# Fitting a nanobody to an excisionase-family DNA binding domain

The site on this target, a DNA binding domain of the excisionase family, poses a problem of mixed chemistry. Aromatic and aliphatic side chains lie among charged ones, mostly on helices, so a binder has to cover greasy surface without stranding polar groups away from water.

Target sequence: MENLEPRFTTEEVANRYGVKITTVHRWVREGRLTALNLGGNRYGPYVYRPSDLEEFERKTVREAVSI

Starting nanobody: QVQLVESGGGLVQAGGSLRLSCAASGNLFGLFAMGWYRQTPGSQRELVATILLPPSLRAGNTNYVDSVKGRFTISGDNAKNTVYLQMSSLKPEDTAVYYCNLQRFDRDTGGPRQYWGQGTQVTVSS

Structure prediction before any mutation:
Amino acid sequence: MENLEPRFTTEEVANRYGVKITTVHRWVREGRLTALNLGGNRYGPYVYRPSDLEEFERKTVREAVSI
Amino acid sequence: QVQLVESGGGLVQAGGSLRLSCAASGNLFGLFAMGWYRQTPGSQRELVATILLPPSLRAGNTNYVDSVKGRFTISGDNAKNTVYLQMSSLKPEDTAVYYCNLQRFDRDTGGPRQYWGQGTQVTVSS
């Protein structure tokens, strides 16, 4: 049996990044942020793995923006 | 509104050291990145070092341009929303204006928002 990563809720992700919950949902719909959809429909519930958050951060926050 | 206050620049001989500080003020929530960029006249501003605040879930929350690795160290004080750049083994090529930068997500759009300090001069003499 595999040990699973801790999971985040959509609210926890929104708080982590300082954004509204609707922004997190949009990121998921746009394919920018990977979520696990436990409900099998567009309403979720969604959970987020730490490894997926790290990848999102790598692509979005850590890459420099040219001036 | 976020404001950045830089300090620690100056004149130093090659081989010397300086420590830059940057304090962020304002309403800061969630994850944000702070760091240092530098610019010489006639060139584009270049990344020097960044750090995530609060730190990410895993190691590797800092990033450096290759030319400063092993000589410069960025660190943060999450309680004070302050970052430091310890610069060692300074070379004349490190002479530049150093700008503090803060990047965060826009709350509504999720797009990037950046804030810049006024810059501090670092001059490394031969």

All structures and binding outcomes here are computed predictions, not measurements. Each mutant is compared with the template, the best design up to that point. Numbering runs sequentially along each chain, not by an antibody scheme.

## The binder's loops around target R16 and E54

The first mutant changes L to A at position 57, in CDR2, and the predicted verdict is worsened binding. Binder L57 rests against target F8, R16 and P50, and its backbone hydrogen-bonds to target E54. With alanine, no reliable pose emerges, suggesting that a methyl group cannot replace leucine's packing.

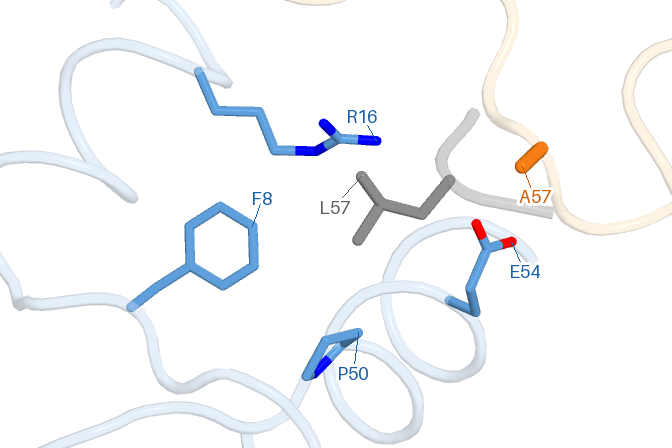
L to A at position 57, overlaid on the template's pose, with the old side chain gray, the new one orange, and target F8, R16, P50 and E54 blue. The close-ups each come from a single predicted structure, whose polar contacts are dashed; the description keeps to bonds found in a majority of the models.

Against the template, F to Y at position 29, in CDR1, is predicted to bind better. The phenylalanine only grazes target G18, whereas tyrosine packs against target N15 and G18 and hydrogen-bonds to the N15 backbone, plausibly through its added hydroxyl. The pose shifts: binder F32 meets target E57, T60 and V61, while binder L31 leaves target R16, Y17 and E57. This mutant becomes the template.

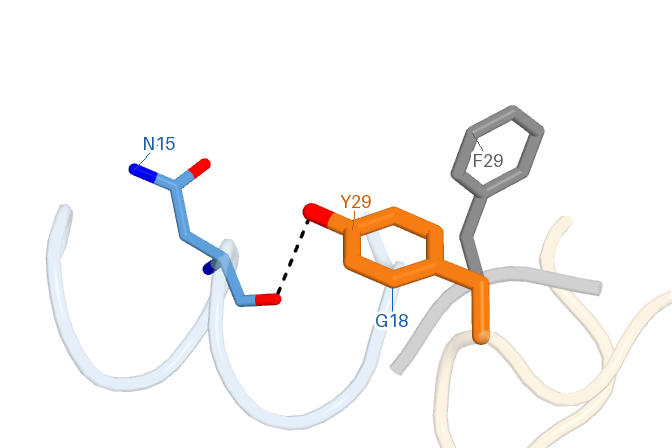
F to Y at position 29, beside target N15 and G18.

The next mutant combines R to I at position 58 in CDR2 with R to T at 107, T to E at 109 and Q to Y at 114 in CDR3. The computed outcome is a large loss. In the template, binder R58 and R107 only brush the target, the T109 backbone hydrogen-bonds to target R26, and Q114 lies against target R62. The mutant cannot be placed confidently, and no single change can be blamed.

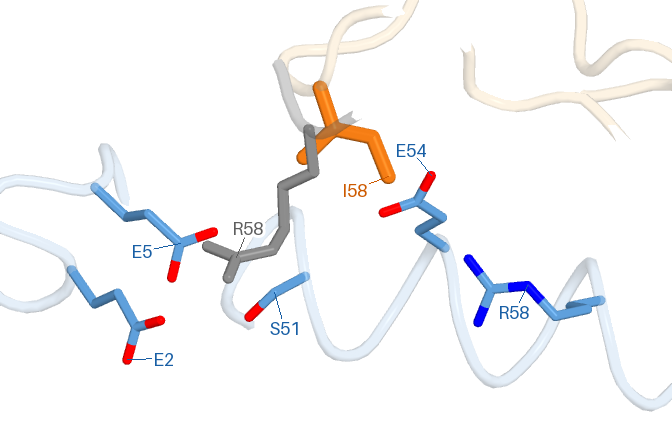
R to I at position 58, overlaid on the template's pose near target E5, S51 and E54.

## The surface around target T60

With G to E at position 111 and P to L at 112, both in CDR3, the complex is predicted to be far tighter. Position 111 makes no lasting contact either way. Binder L112 keeps proline's contact with target T60 and adds target R62. Binder F32 and P54 also gain target Y17, although Y29 lets go of target N15. Leucine's reach may help, as may a reshaped loop, but the changes are not tested apart. Both are carried forward.

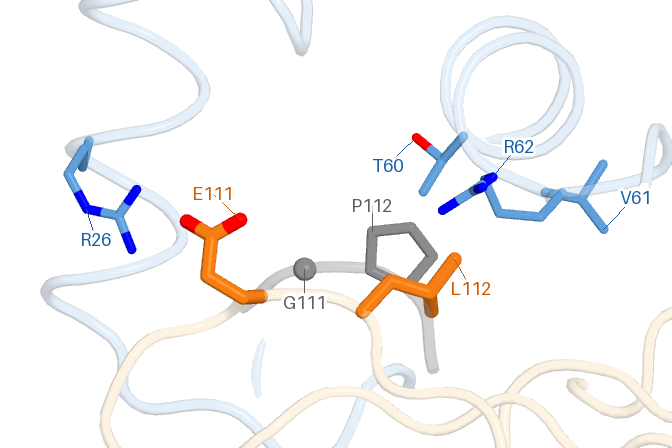
P to L at position 112 and G to E at 111, with target R26, T60, V61 and R62.

Were the binder to take on F to K at position 32 and A to I at 33 (CDR1), P to L at 54 (CDR2) and Q to N at 103 (CDR3), the expected result would be an improvement. K32 gives up the ring's contacts with target Y17, E57, T60 and V61. In a shifted pose, however, I33 covers target T60, V61 and A64, where alanine only skimmed V61, and L54 adds target E57 to R16 and Y17.

Binder position 103 moves from target R62 to A64, and binder L31 regains its backbone hydrogen bond with target R16. The larger aliphatic side chains seem to take over the ring's job, though credit belongs to the set. All four changes enter the template.

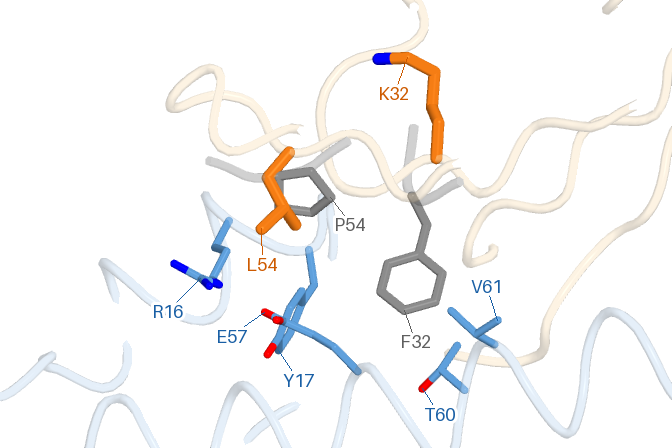
P to L at position 54 and F to K at 32, with target R16, Y17, E57, T60 and V61.

## The loops around target Y17 and W27

Given G to N at position 30 (CDR1), L to Q at 54, and R to L at 107 and G to W at 110 (CDR3), predicted binding drops sharply. The changes replace L54's nonpolar side chain, remove the arginine lying along target V19 and K20, and enlarge glycines that sit close to the target. No dependable pose remains, perhaps through both lost packing and crowding.

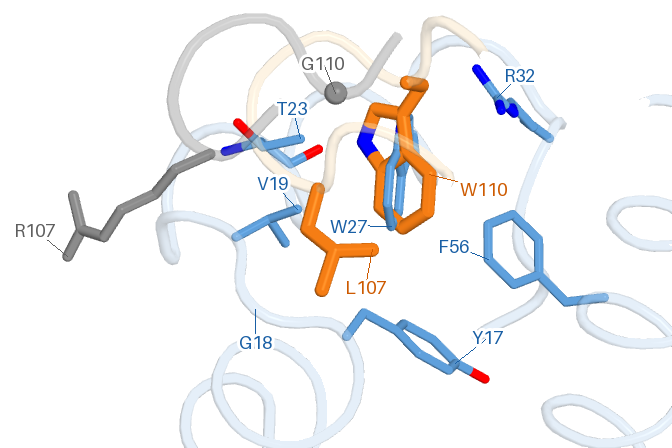
R to L at position 107 and G to W at 110, overlaid on the template's pose near target V19, T23, W27 and R32.

For G to K at position 30, L to Y at 54, R to S at 58 and, in CDR3, D to E at 108, the modelled verdict is worsened binding. K30 reaches target G18, Y54 trades packing against target Y17 for a hydrogen bond to target E57, and S58 stays clear. E108 keeps the salt bridge to target K20 but loses the backbone hydrogen bond to target T23. Binder L52 also leaves target V61, so the new contacts may not repay the lost ones.

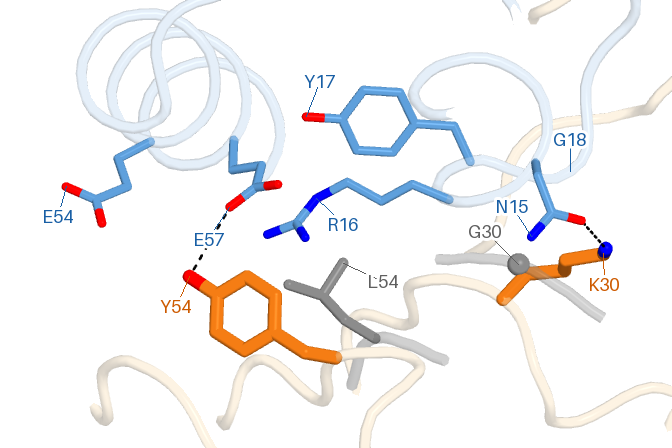
L to Y at position 54 and G to K at 30, with target R16, Y17, G18 and E57.

A mutant with L to W at position 54, P to L at 55 and R to H at 58 in CDR2, plus F to T at 105 in CDR3, is computed to be far worse than the template. Binder F105 nestles among target Y17, V19, W27, F56 and T60. Threonine retains only the W27 packing, with a hydrogen bond to the Y17 backbone. W54 merely grazes target R16, while L55 and H58 find target E57 and E54 respectively. Underfilling the aromatic pocket is a likely contributor.

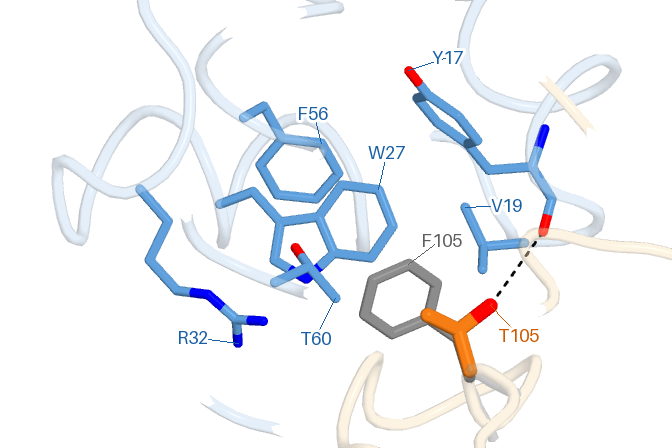
F to T at position 105, among target Y17, V19, W27, F56 and T60.

The predicted outcome for G to F at position 110 and Q to I at 114, both in CDR3, is a large loss. The old residues hardly engage the target, whereas F110 lies against target W27, R32, F56 and T60, and I114 against target I67. Meanwhile, binder L31 switches its backbone bond from target R16 to Y17, and binder I33 loses target A64. These contacts do not readily explain so large a loss.

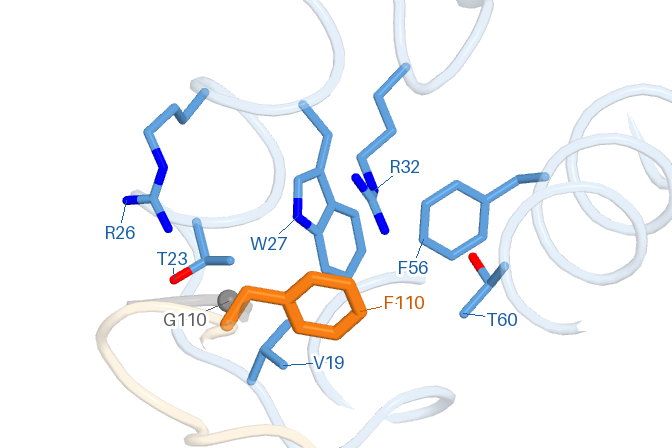
G to F at position 110, with target W27, R32, F56 and T60.

With Y to D at position 29, N to S at 103, F to E at 105 and L to N at 112, the complex is expected to be far looser. The pose shifts, binder D29 and N112 lose steady contact, and S103 gives up target A64. E105 hydrogen-bonds to target W27 and forms a salt bridge with target R32, but abandons most of the pocket. Those polar bonds probably cannot make up for the nonpolar surface left uncovered.

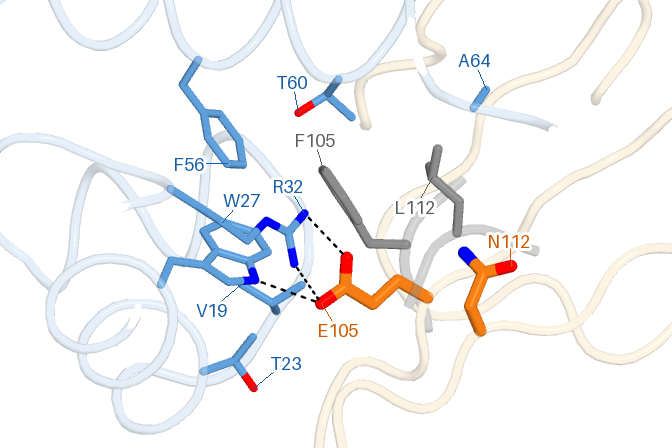
F to E at position 105 and L to N at 112, with target W27, R32, F56, T60 and A64.

Were the binder to adopt P to D at position 55 and F to V at 105, the predicted result would be weaker binding. D55 loses proline's contact with target R16 and forms no salt bridge in its place. V105 packs only against target W27, which hints that the pocket needs size as well as hydrophobicity.

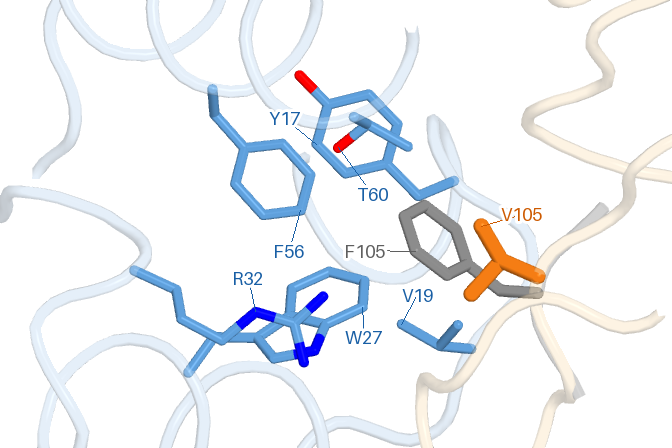
F to V at position 105, among target Y17, V19, W27, F56 and T60.

Given L to Y at position 52 (CDR2), P to L at 55, G to F at 110 and Q to E at 114, modelled binding falls steeply. In the template, L52 fits against target E57 and V61 and P55 against target R16, while G110 and Q114 make only glancing contact. The mutant has no trustworthy pose, so crowding by the larger side chains is only a guess.

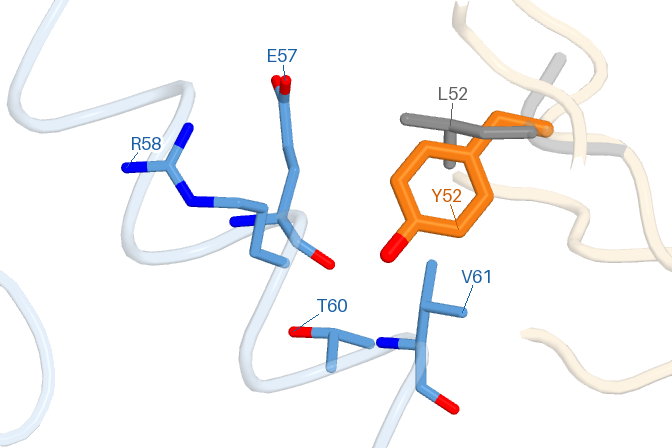
L to Y at position 52, overlaid on the template's pose near target E57, R58, T60 and V61.

## The flanks at target V19 and V65

For D to N at position 106, in CDR3, the predicted verdict is steady binding. Either side chain just brushes target V19, so this charge appears to matter little. The template keeps D106.

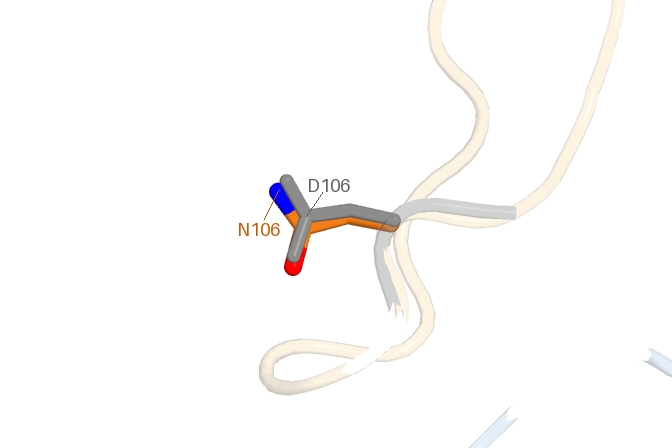
D to N at position 106, with no target residue near enough to draw.

Against the template, Y to N at position 29, T to E at 50 (CDR2), P to S at 55 and G to Q at 110 are together predicted to be far worse. The changes remove the rings that meet target N15 and R16, put a charge near target V61 and V65, and enlarge the glycine near target W27. Any of these might explain why no convincing pose is found.

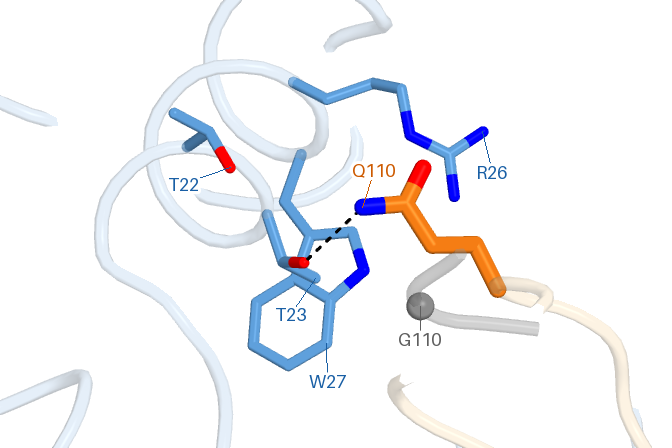
G to Q at position 110, with target T22, T23, R26 and W27.

The computed outcome for T to H at position 50 alone is a wash. Histidine settles against target V65, where threonine only skims target V61 and V65, but the added contact brings no evident benefit. The template keeps T50.

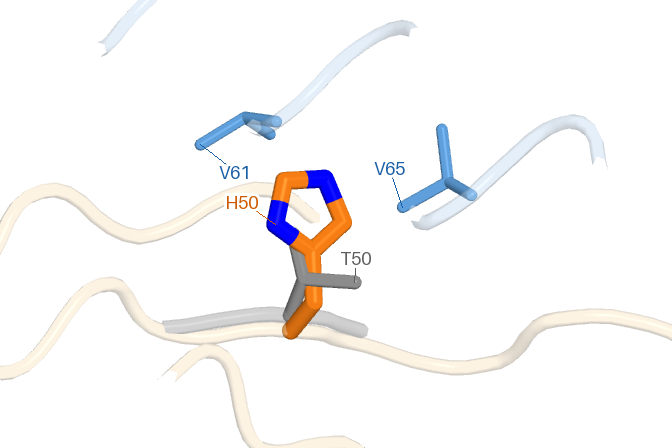
T to H at position 50, beside target V61 and V65.

With R to H at position 107 and L to R at 112, the complex is predicted to be much looser. Binder R107 lies along target V19 and K20 and pairs backbones with K20, while binder L112 covers target T60, E63 and A64. The mutant finds no reliable pose, and either change could be responsible.

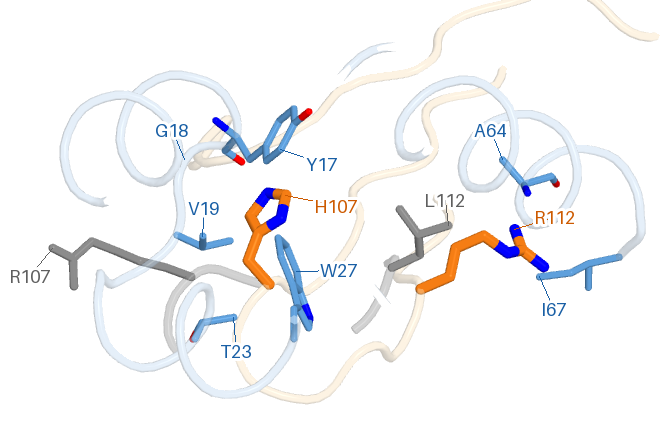
R to H at position 107 and L to R at 112, overlaid on the template's pose near target V19, W27, A64 and I67.

Were the binder to take on only R to V at position 107, the expected result would be a large loss of binding. This change alone leaves the pose uncertain, even though it removes a positive charge from beside target K20. Arginine's long, flexible side chain may supply packing and permit backbone pairing that outweigh the repulsion. The mutants carrying threonine, leucine or histidine here are consistent with that reading, though each has other changes.

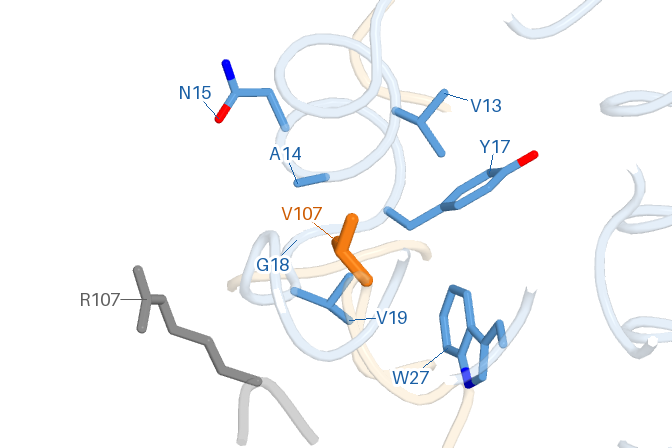
R to V at position 107, overlaid on the template's pose near target Y17, G18, V19 and W27.

## The whole interface

The best design carries F to Y at position 29, F to K at 32, A to I at 33, P to L at 54, Q to N at 103, G to E at 111 and P to L at 112. It is predicted to bind far better than the starting nanobody, with a confidently modelled interface.

Final sequence: QVQLVESGGGLVQAGGSLRLSCAASGNLYGLKIMGWYRQTPGSQRELVATILLLPSLRAGNTNYVDSVKGRFTISGDNAKNTVYLQMSSLKPEDTAVYYCNLNRFDRDTGELRQYWGQGTQVTVSS

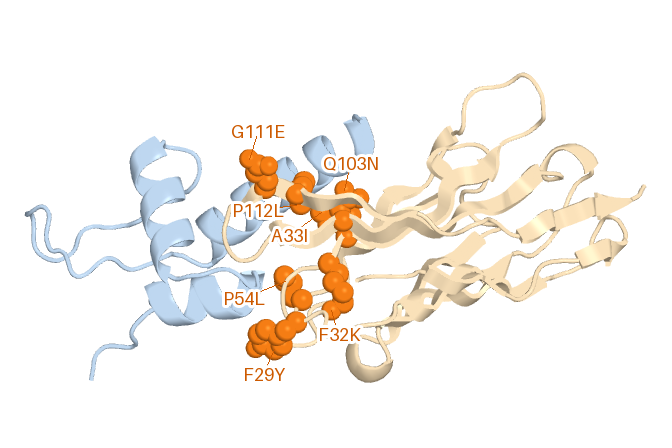
The final complex, with the target pale blue, the binder pale orange and side chains that differ from the start as orange spheres.

The predictions favor a binder that fills the pocket of target Y17, V19, W27, F56 and T60 with phenylalanine at position 105. Around it, they favor aliphatic side chains at binder positions 33, 52, 54 and 112 along the target surface from E57 to A64, and tyrosine at 29 beside target N15. On the polar side, they favor keeping arginine at 107, the salt bridge from binder D108 to target K20, and the backbone bond from binder L31 to target R16. Of these preferences, only those at 29 and 107 rest on single changes.

The predictions argue against smaller or charged residues at binder position 105, polar ones at 112, large rings at 54 and any enlargement of G110, though all are seen only in combinations. They also argue against replacing binder R107 merely because it sits beside a like charge.